# Mutations at the interface of a minibinder with a PilZ domain-containing protein

Target, a PilZ domain-containing protein: MFTDDKRNFRRMQINTPAKLTTIEPIAGLNYNAECVDLSATGLSLHLDELLEPNSILLVHIDSTHPSIAPLDATAKVIRASKEDDGTITAGLEIIQFN

Starting binder: SKKKEILEAIEERFFEEGVDYINDYDKIINIIKETLKEKLGVDEKEIEEKEEKMKERLKEEGGFIGALRVIANFVKEVLEKLQ

Modelled complex:
Amino acid sequence: MFTDDKRNFRRMQINTPAKLTTIEPIAGLNYNAECVDLSATGLSLHLDELLEPNSILLVHIDSTHPSIAPLDATAKVIRASKEDDGTITAGLEIIQFN
Amino acid sequence: SKKKEILEAIEERFFEEGVDYINDYDKIINIIKETLKEKLGVDEKEIEEKEEKMKERLKEEGGFIGALRVIANFVKEVLEKLQ
């Protein structure tokens, strides 16, 4: 396997709302985001706030269908940036599924 | 971390072999067992009871997100109980 684009390789594009709650270093802040893609180890977000790298968050994604379980996970912000078009993105590593 | 390494190896195999998260339960389980043997040296017998529970959970969850949860929690449980 000789590819550098791990986002396209191992992730499913889901484009669904996500709710974030901070845990560390500062707890109890809430953000709304869009989860762009998801795998067993990570997720990508679009949101309106620039997240602090190395922050630990609770991530919740509601199920839009009664037969589909919601996502609850603890995740760490690995990267965060503001793009040239004003889009704010973040890449998170999933520490555990709750 | 060791958990992340194992999960990434498993998902790479899922991609390479074209695994259907909803229907390919036996293939999922075999890939997980092979990866755990490779990365941790565990034998099939050491995880046999947990393997059957994981298969039941995979059928029960019935979707992509559920499958991710089941697989990640299974690997975590194996790591916590196997020294």

All structures, and all effects of mutations on binding, were computed rather than measured.

## Binder position 69

Mutating binder arginine 69 to leucine was predicted to impair binding. Arginine had lain against target Phe97 and hydrogen-bonded to the backbone of target Pro70, whereas the mutant could not be placed reliably. A branched, purely nonpolar side chain may suit this site poorly.

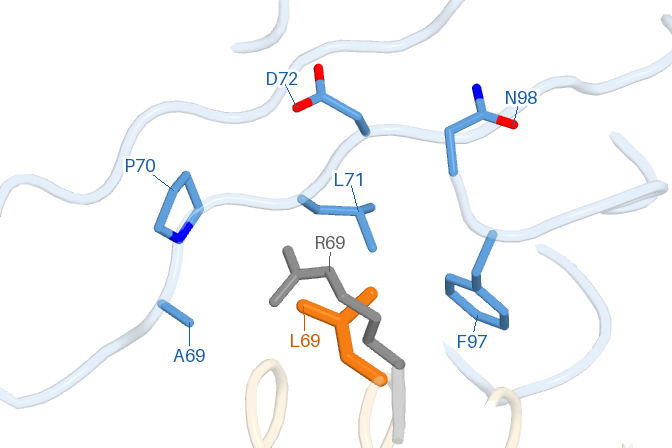
Arginine 69 (gray, old) to leucine (orange, new), with target residues including Pro70 and Phe97 in blue. Here and below, any dashes link polar atoms that lie close in one sampled model; the description keeps to bonds found in a majority of the models.

Changing arginine 69 to lysine, again in the starting binder, was predicted to improve binding. Lysine stayed against target Phe97 without the Pro70 bond, suggesting that a long, positively charged side chain mattered more than that bond. This mutant became the best design so far.

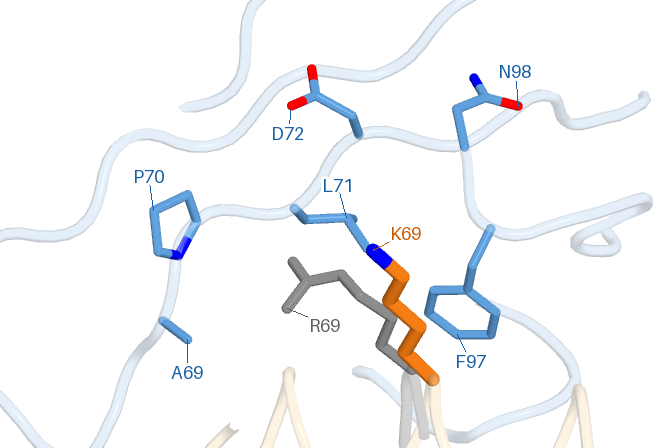
Arginine 69 to lysine, near target Pro70, Phe97 and Asn98.

## The contact faces of helices 1 and 4

With phenylalanine 15 to leucine, isoleucine 65 to leucine and glycine 66 to valine added, predicted affinity fell. Binder Ile65 had touched target Leu38, Ile68, Ala69 and Leu71; in a shifted pose, leucine retained only Leu71. The other new side chains merely grazed the target, so thinner hydrophobic packing may have contributed.

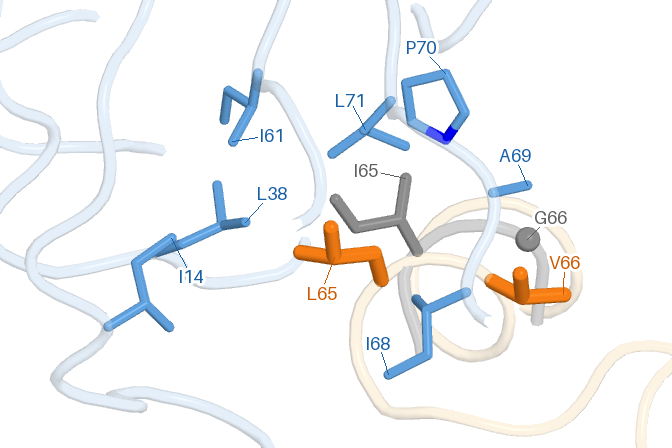
Isoleucine 65 to leucine and glycine 66 to valine, near target Leu38, Ala69 and Leu71.

Combining glutamate 11 to arginine, isoleucine 65 to leucine and leucine 68 to alanine was predicted to be severely damaging. No dependable binding arrangement emerged. Binder Glu11 and Leu68 had both met target Ser39 and Ala40, making charge reversal and lost bulk plausible causes.

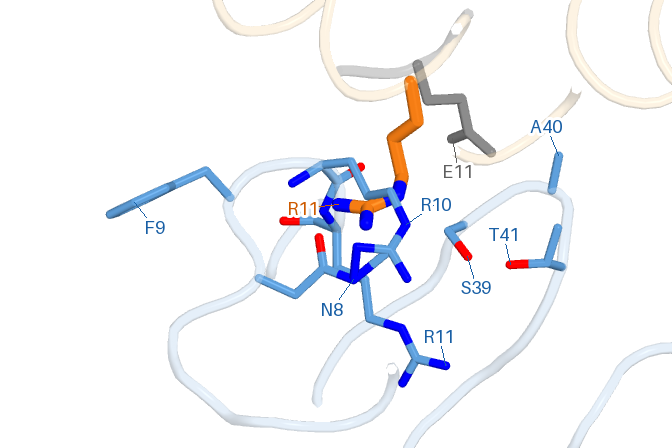
Glutamate 11 to arginine, overlaid on the earlier pose near target Arg10, Ser39 and Ala40.

Predicted affinity rose sharply with phenylalanine 64 to tyrosine and isoleucine 65 to tyrosine. The binder shifted, and its Tyr64 preserved the packing against target Met12 and Leu38 while adding a hydrogen bond to the Leu38 backbone. Binder Tyr65 kept target Leu38 and Leu71, exchanged Ile68 and Ala69 for Ile14 and Pro70, and bonded to the Asp62 backbone. Tyrosine probably suited this patch because its ring can cover nonpolar surface while its hydroxyl reaches exposed backbone. Both mutations joined Lys69 in the best design so far.

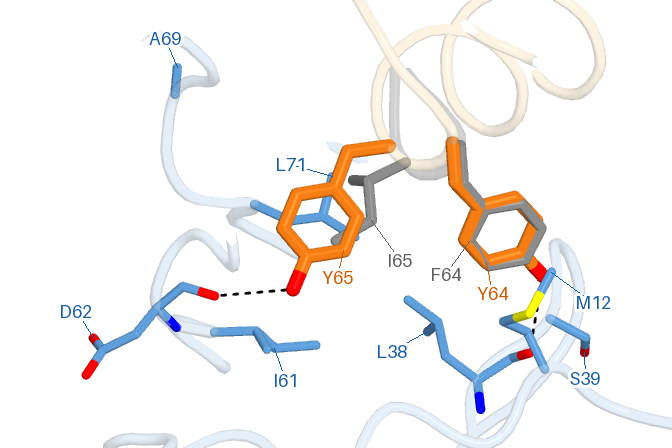
Phenylalanine 64 and isoleucine 65 to tyrosine, near target Met12, Leu38 and Asp62.

The mutant bearing glutamate 8 to aspartate, tyrosine 64 to phenylalanine and tyrosine 65 to leucine was predicted to bind far more weakly. The tyrosines' backbone bonds disappeared, the pose moved, and binder Leu65 reached only target Leu38 and Leu71. A new hydrogen bond from binder Asp8 to target Thr41 apparently did not compensate.

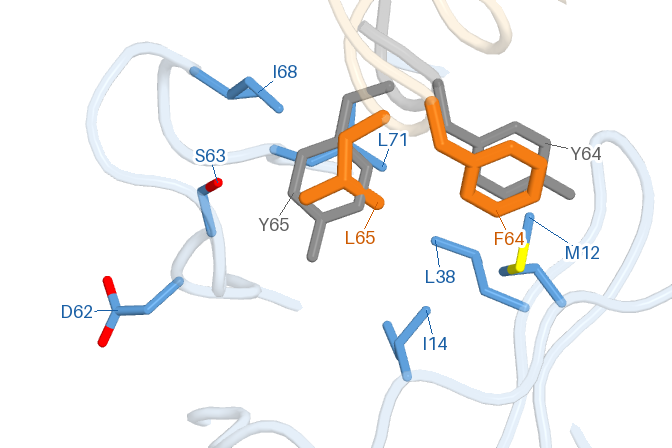
Tyrosine 64 to phenylalanine and tyrosine 65 to leucine, near target Leu38, Asp62 and Leu71.

Pairing glutamate 11 to aspartate with phenylalanine 15 to methionine was predicted to impair binding greatly. The shorter Asp11 left target Ser39 and Ala40 and bonded to the Arg10 backbone, while binder Met15 touched target Asn8 and Arg10. Binder Lys4, Leu7 and Glu8 lost contacts as the pose shifted, suggesting that glutamate's reach had helped position helix 1.

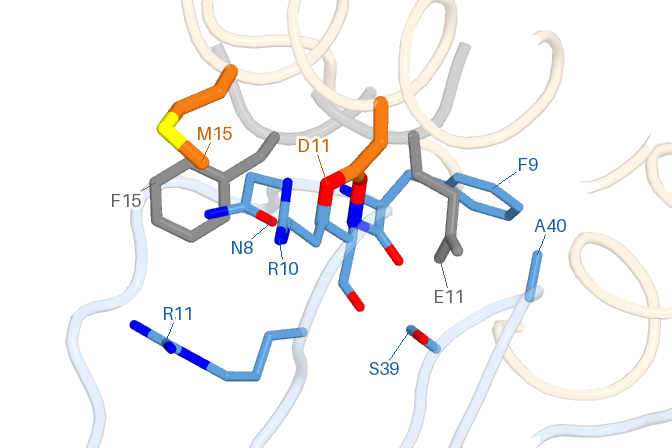
Glutamate 11 to aspartate and phenylalanine 15 to methionine, near target Arg10 and Ala40.

Glutamate 8 to aspartate with lysine 39 to tyrosine lowered predicted affinity. Binder Glu8 had rested on target Phe9, but aspartate only brushed Thr41, and binder Glu11 also lost Phe9. Binder position 39 made no lasting target contact in either form, although an effect on the fold remained possible.

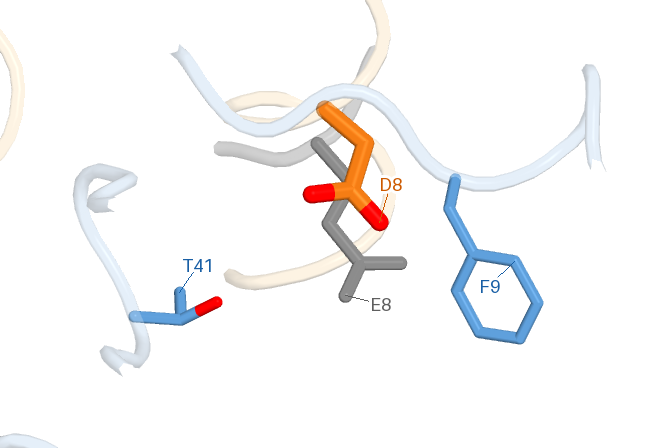
Glutamate 8 to aspartate, near target Phe9 and Thr41.

Together, lysine 4 to serine, glycine 62 to tryptophan and tyrosine 65 to lysine were predicted to be highly damaging. The complex could not be modelled with confidence. Binder Lys65 would bring a charge into the nonpolar patch around target Ile14, Leu38 and Leu71, and tryptophan might strain the binder's loop.

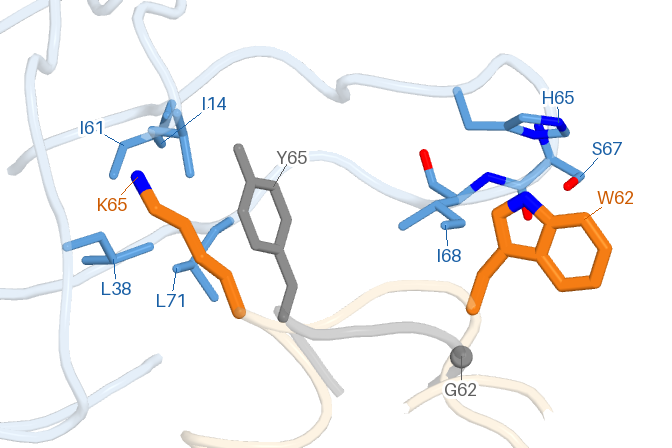
Tyrosine 65 to lysine and glycine 62 to tryptophan, overlaid on the earlier pose near target Leu38 and Ile68.

With glutamate 8 to aspartate, glycine 41 to lysine and tyrosine 64 to phenylalanine, predicted affinity fell. Binder Phe64 still met target Met12 and Leu38 but lacked the hydroxyl for the backbone bond. Binder Asp8 traded target Phe9 for a bond to Thr41, and binder Lys41 had no stable partner. The hydroxyl probably mattered, but its effect was not isolated.

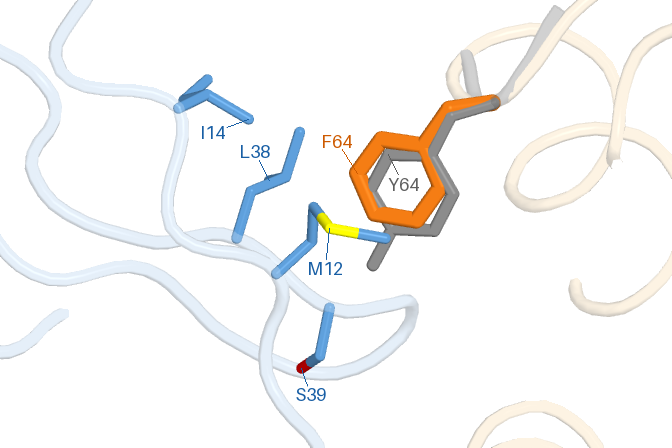
Tyrosine 64 to phenylalanine, near target Met12 and Leu38.

## Around target Ser39 and Ala40

On its own, glutamate 11 to methionine was predicted to impair binding. Methionine still touched target Ala40 but lost the hydrogen bond to its backbone, along with the Phe9 and Ser39 contacts. Similar length without a polar tip appeared insufficient.

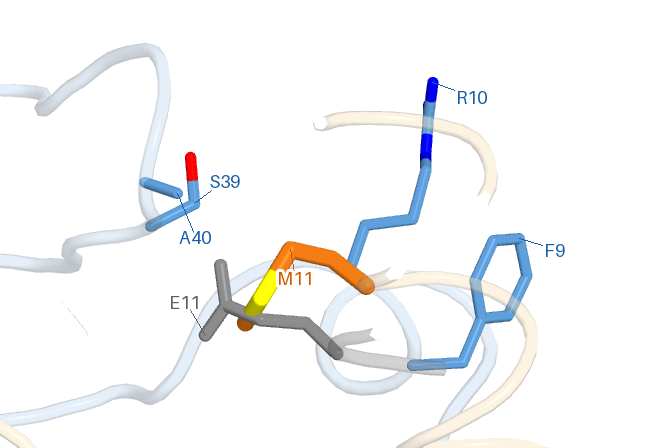
Glutamate 11 to methionine, near target Phe9, Ser39 and Ala40.

Glutamate 8 to glutamine, glutamate 11 to leucine and isoleucine 71 to alanine together caused a large fall in predicted affinity. The mutant's placement was uncertain. Binder Glu11 and Ile71 had both engaged target Ala40, and removing a hydrogen-bonding group and nonpolar bulk may have undermined that site.

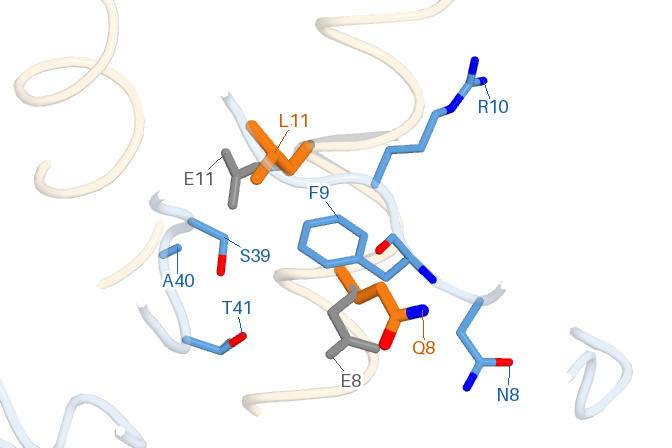
Glutamate 11 to leucine and glutamate 8 to glutamine, overlaid on the earlier pose near target Phe9 and Ala40.

Glutamate 11 to methionine plus glutamate 12 to isoleucine was predicted to be damaging. Binder Ile12 settled against target Arg10, which glutamate had only skimmed, and binder Glu8 formed a salt bridge to it. These gains seemingly failed to offset losses that again included the bond to target Ala40.

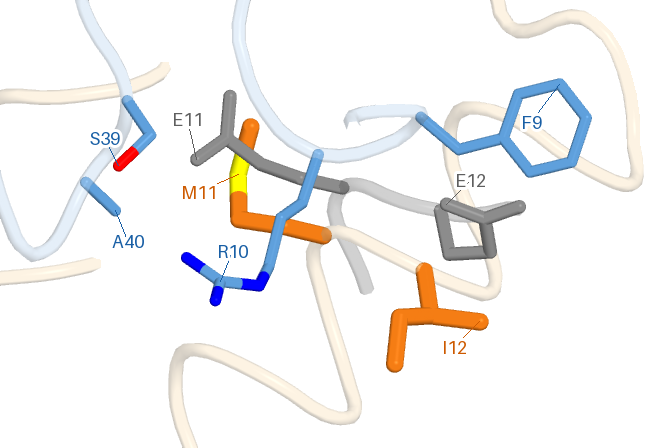
Glutamate 11 to methionine and glutamate 12 to isoleucine, near target Arg10 and Ala40.

With lysine 3 to arginine, glutamate 5 to glutamine and leucine 68 to alanine, predicted affinity fell steeply. No reliable complex was obtained. Binder Lys3 and Glu5 had made little or no target contact, whereas Leu68 had nestled among target Leu38, Ser39, Ala40 and Phe97, making its truncation the likeliest cause.

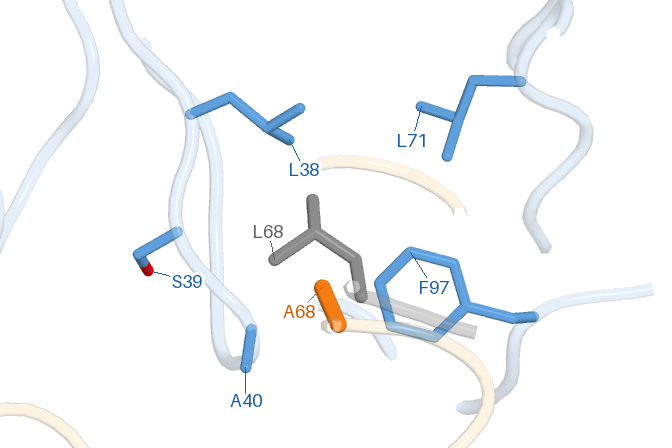
Leucine 68 to alanine, near target Leu38, Ala40 and Phe97.

Combining leucine 68 to isoleucine, valine 70 to isoleucine and isoleucine 71 to methionine was predicted to be advantageous. Binder Ile68 retained target Leu38, Ala40 and Phe97 but not Ser39. Binder Met71 loosened the contact with target Ala40, and binder Ile70 stayed off the interface. These contacts did not explain the gain, although binder Lys3 and Lys69 acquired hydrogen bonds to the backbones of target Ile95 and Asn98, respectively. All three mutations were carried forward.

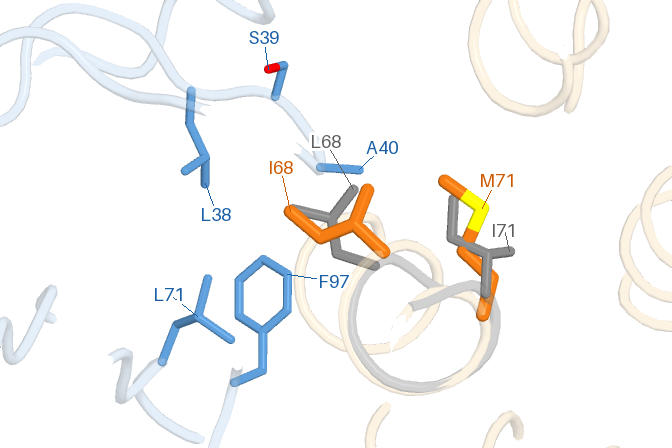
Leucine 68 to isoleucine and isoleucine 71 to methionine, near target Ala40 and Phe97.

## The loop before helix 4 and the interface helices

Glycine 63 to leucine with asparagine 73 to methionine was predicted to impair binding severely. Neither binder position had more than a glancing contact before or after, yet binder Tyr64 and Lys3 lost their bonds to target Leu38 and Ile95. Replacing the flexible loop glycine may have altered how helix 4 sat.

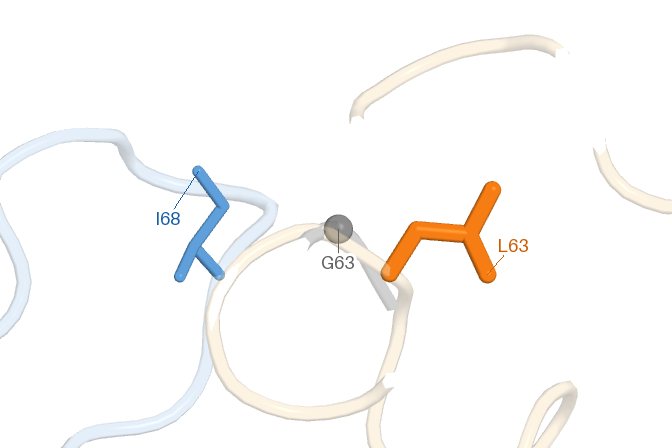
Glycine 63 to leucine, near target Ile68.

Tyrosine 65 to leucine with alanine 72 to arginine sharply lowered predicted affinity. Modelling gave no trustworthy pose. Leucine could not supply tyrosine's bond to target Asp62, and arginine may have crowded target Phe97, against which the small alanine had fitted.

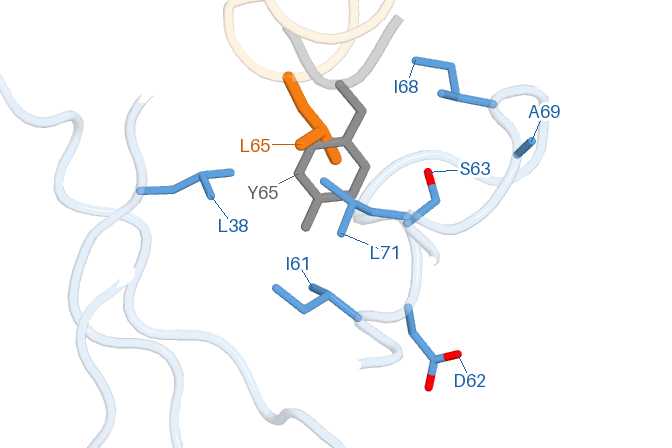
Tyrosine 65 to leucine, near target Leu38, Asp62 and Leu71.

Phenylalanine 15 to glutamate with glycine 62 to proline was predicted to be tolerated, leaving binding about the same. Binder Glu15 gave up the ring's packing against target Phe2 and Arg10, suggesting that it was dispensable, and binder Pro62 only grazed target Ser67 and Ile68. Neither mutation was retained.

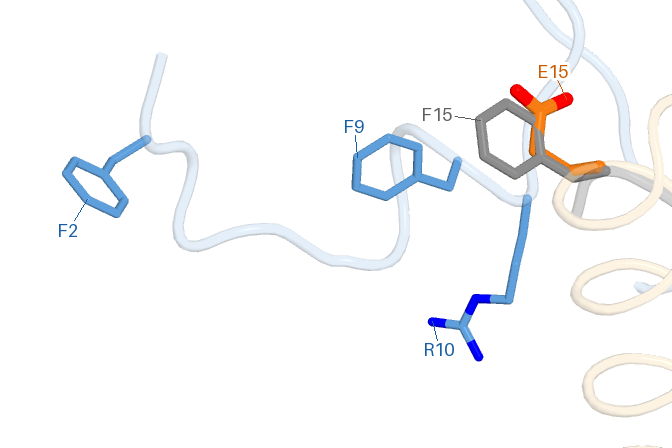
Phenylalanine 15 to glutamate, near target Phe2, Phe9 and Arg10.

Lysine 4 to leucine, glutamate 8 to valine and tyrosine 65 to leucine were together predicted to be strongly damaging. Binder positions 4 and 8 kept their respective partners, target Thr41 and Phe9. Binder Leu65, however, retained only target Leu71 from tyrosine's broad footprint and lost the Asp62 bond, which probably accounted for much of the decline.

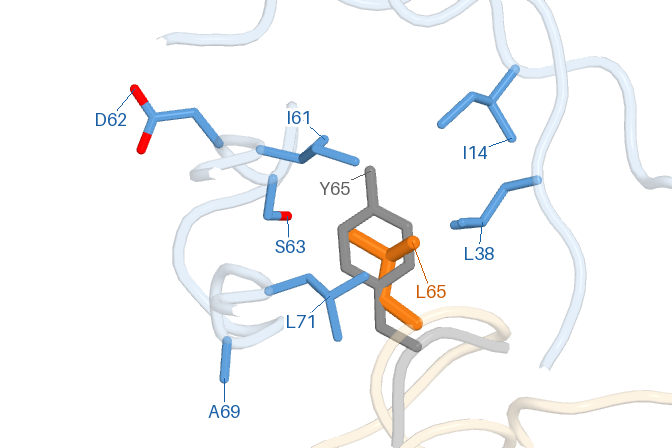
Tyrosine 65 to leucine, near target Ile14, Asp62 and Leu71.

## The whole interface

The best design overall carried Tyr64, Tyr65, Ile68, Lys69, Ile70 and Met71. Its interface was modelled with confidence, and it was predicted to bind far better than the starting binder.

Final binder: SKKKEILEAIEERFFEEGVDYINDYDKIINIIKETLKEKLGVDEKEIEEKEEKMKERLKEEGGYYGAIKIMANFVKEVLEKLQ

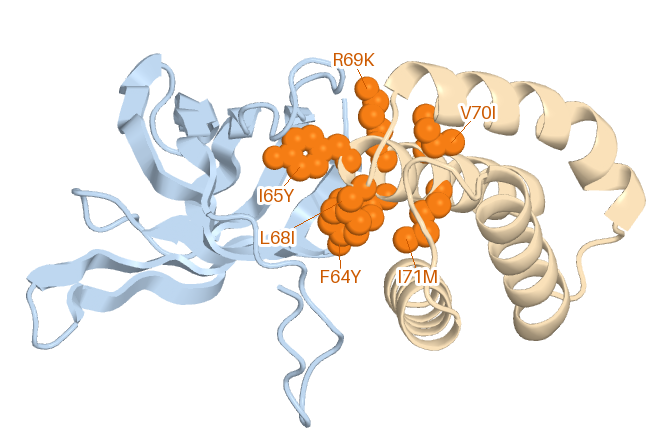
The final complex, with the target pale blue, the binder pale orange and side chains differing from the start as orange spheres.

On binder helix 4, the predictions favored tyrosines at 64 and 65, covering the nonpolar surface around target Leu38 while bonding to the Leu38 and Asp62 backbones. They also favored leucine or isoleucine at 68, between target Leu38, Ala40 and Phe97, and lysine at 69 against Phe97. A small residue at 72 may help, although that position was never changed alone.

On binder helix 1, they favored glutamate at 11, with the length and polarity to bond to the backbone of target Ala40, and more tentatively glutamate at 8, beside target Phe9.

The predictions argued against leucine at binder position 69 and methionine at 11. On the less direct evidence of combined mutations, they also argued against removing either tyrosine hydroxyl, shortening Glu11 or reversing its charge, shrinking position 68 to alanine, and adding bulk at Gly63.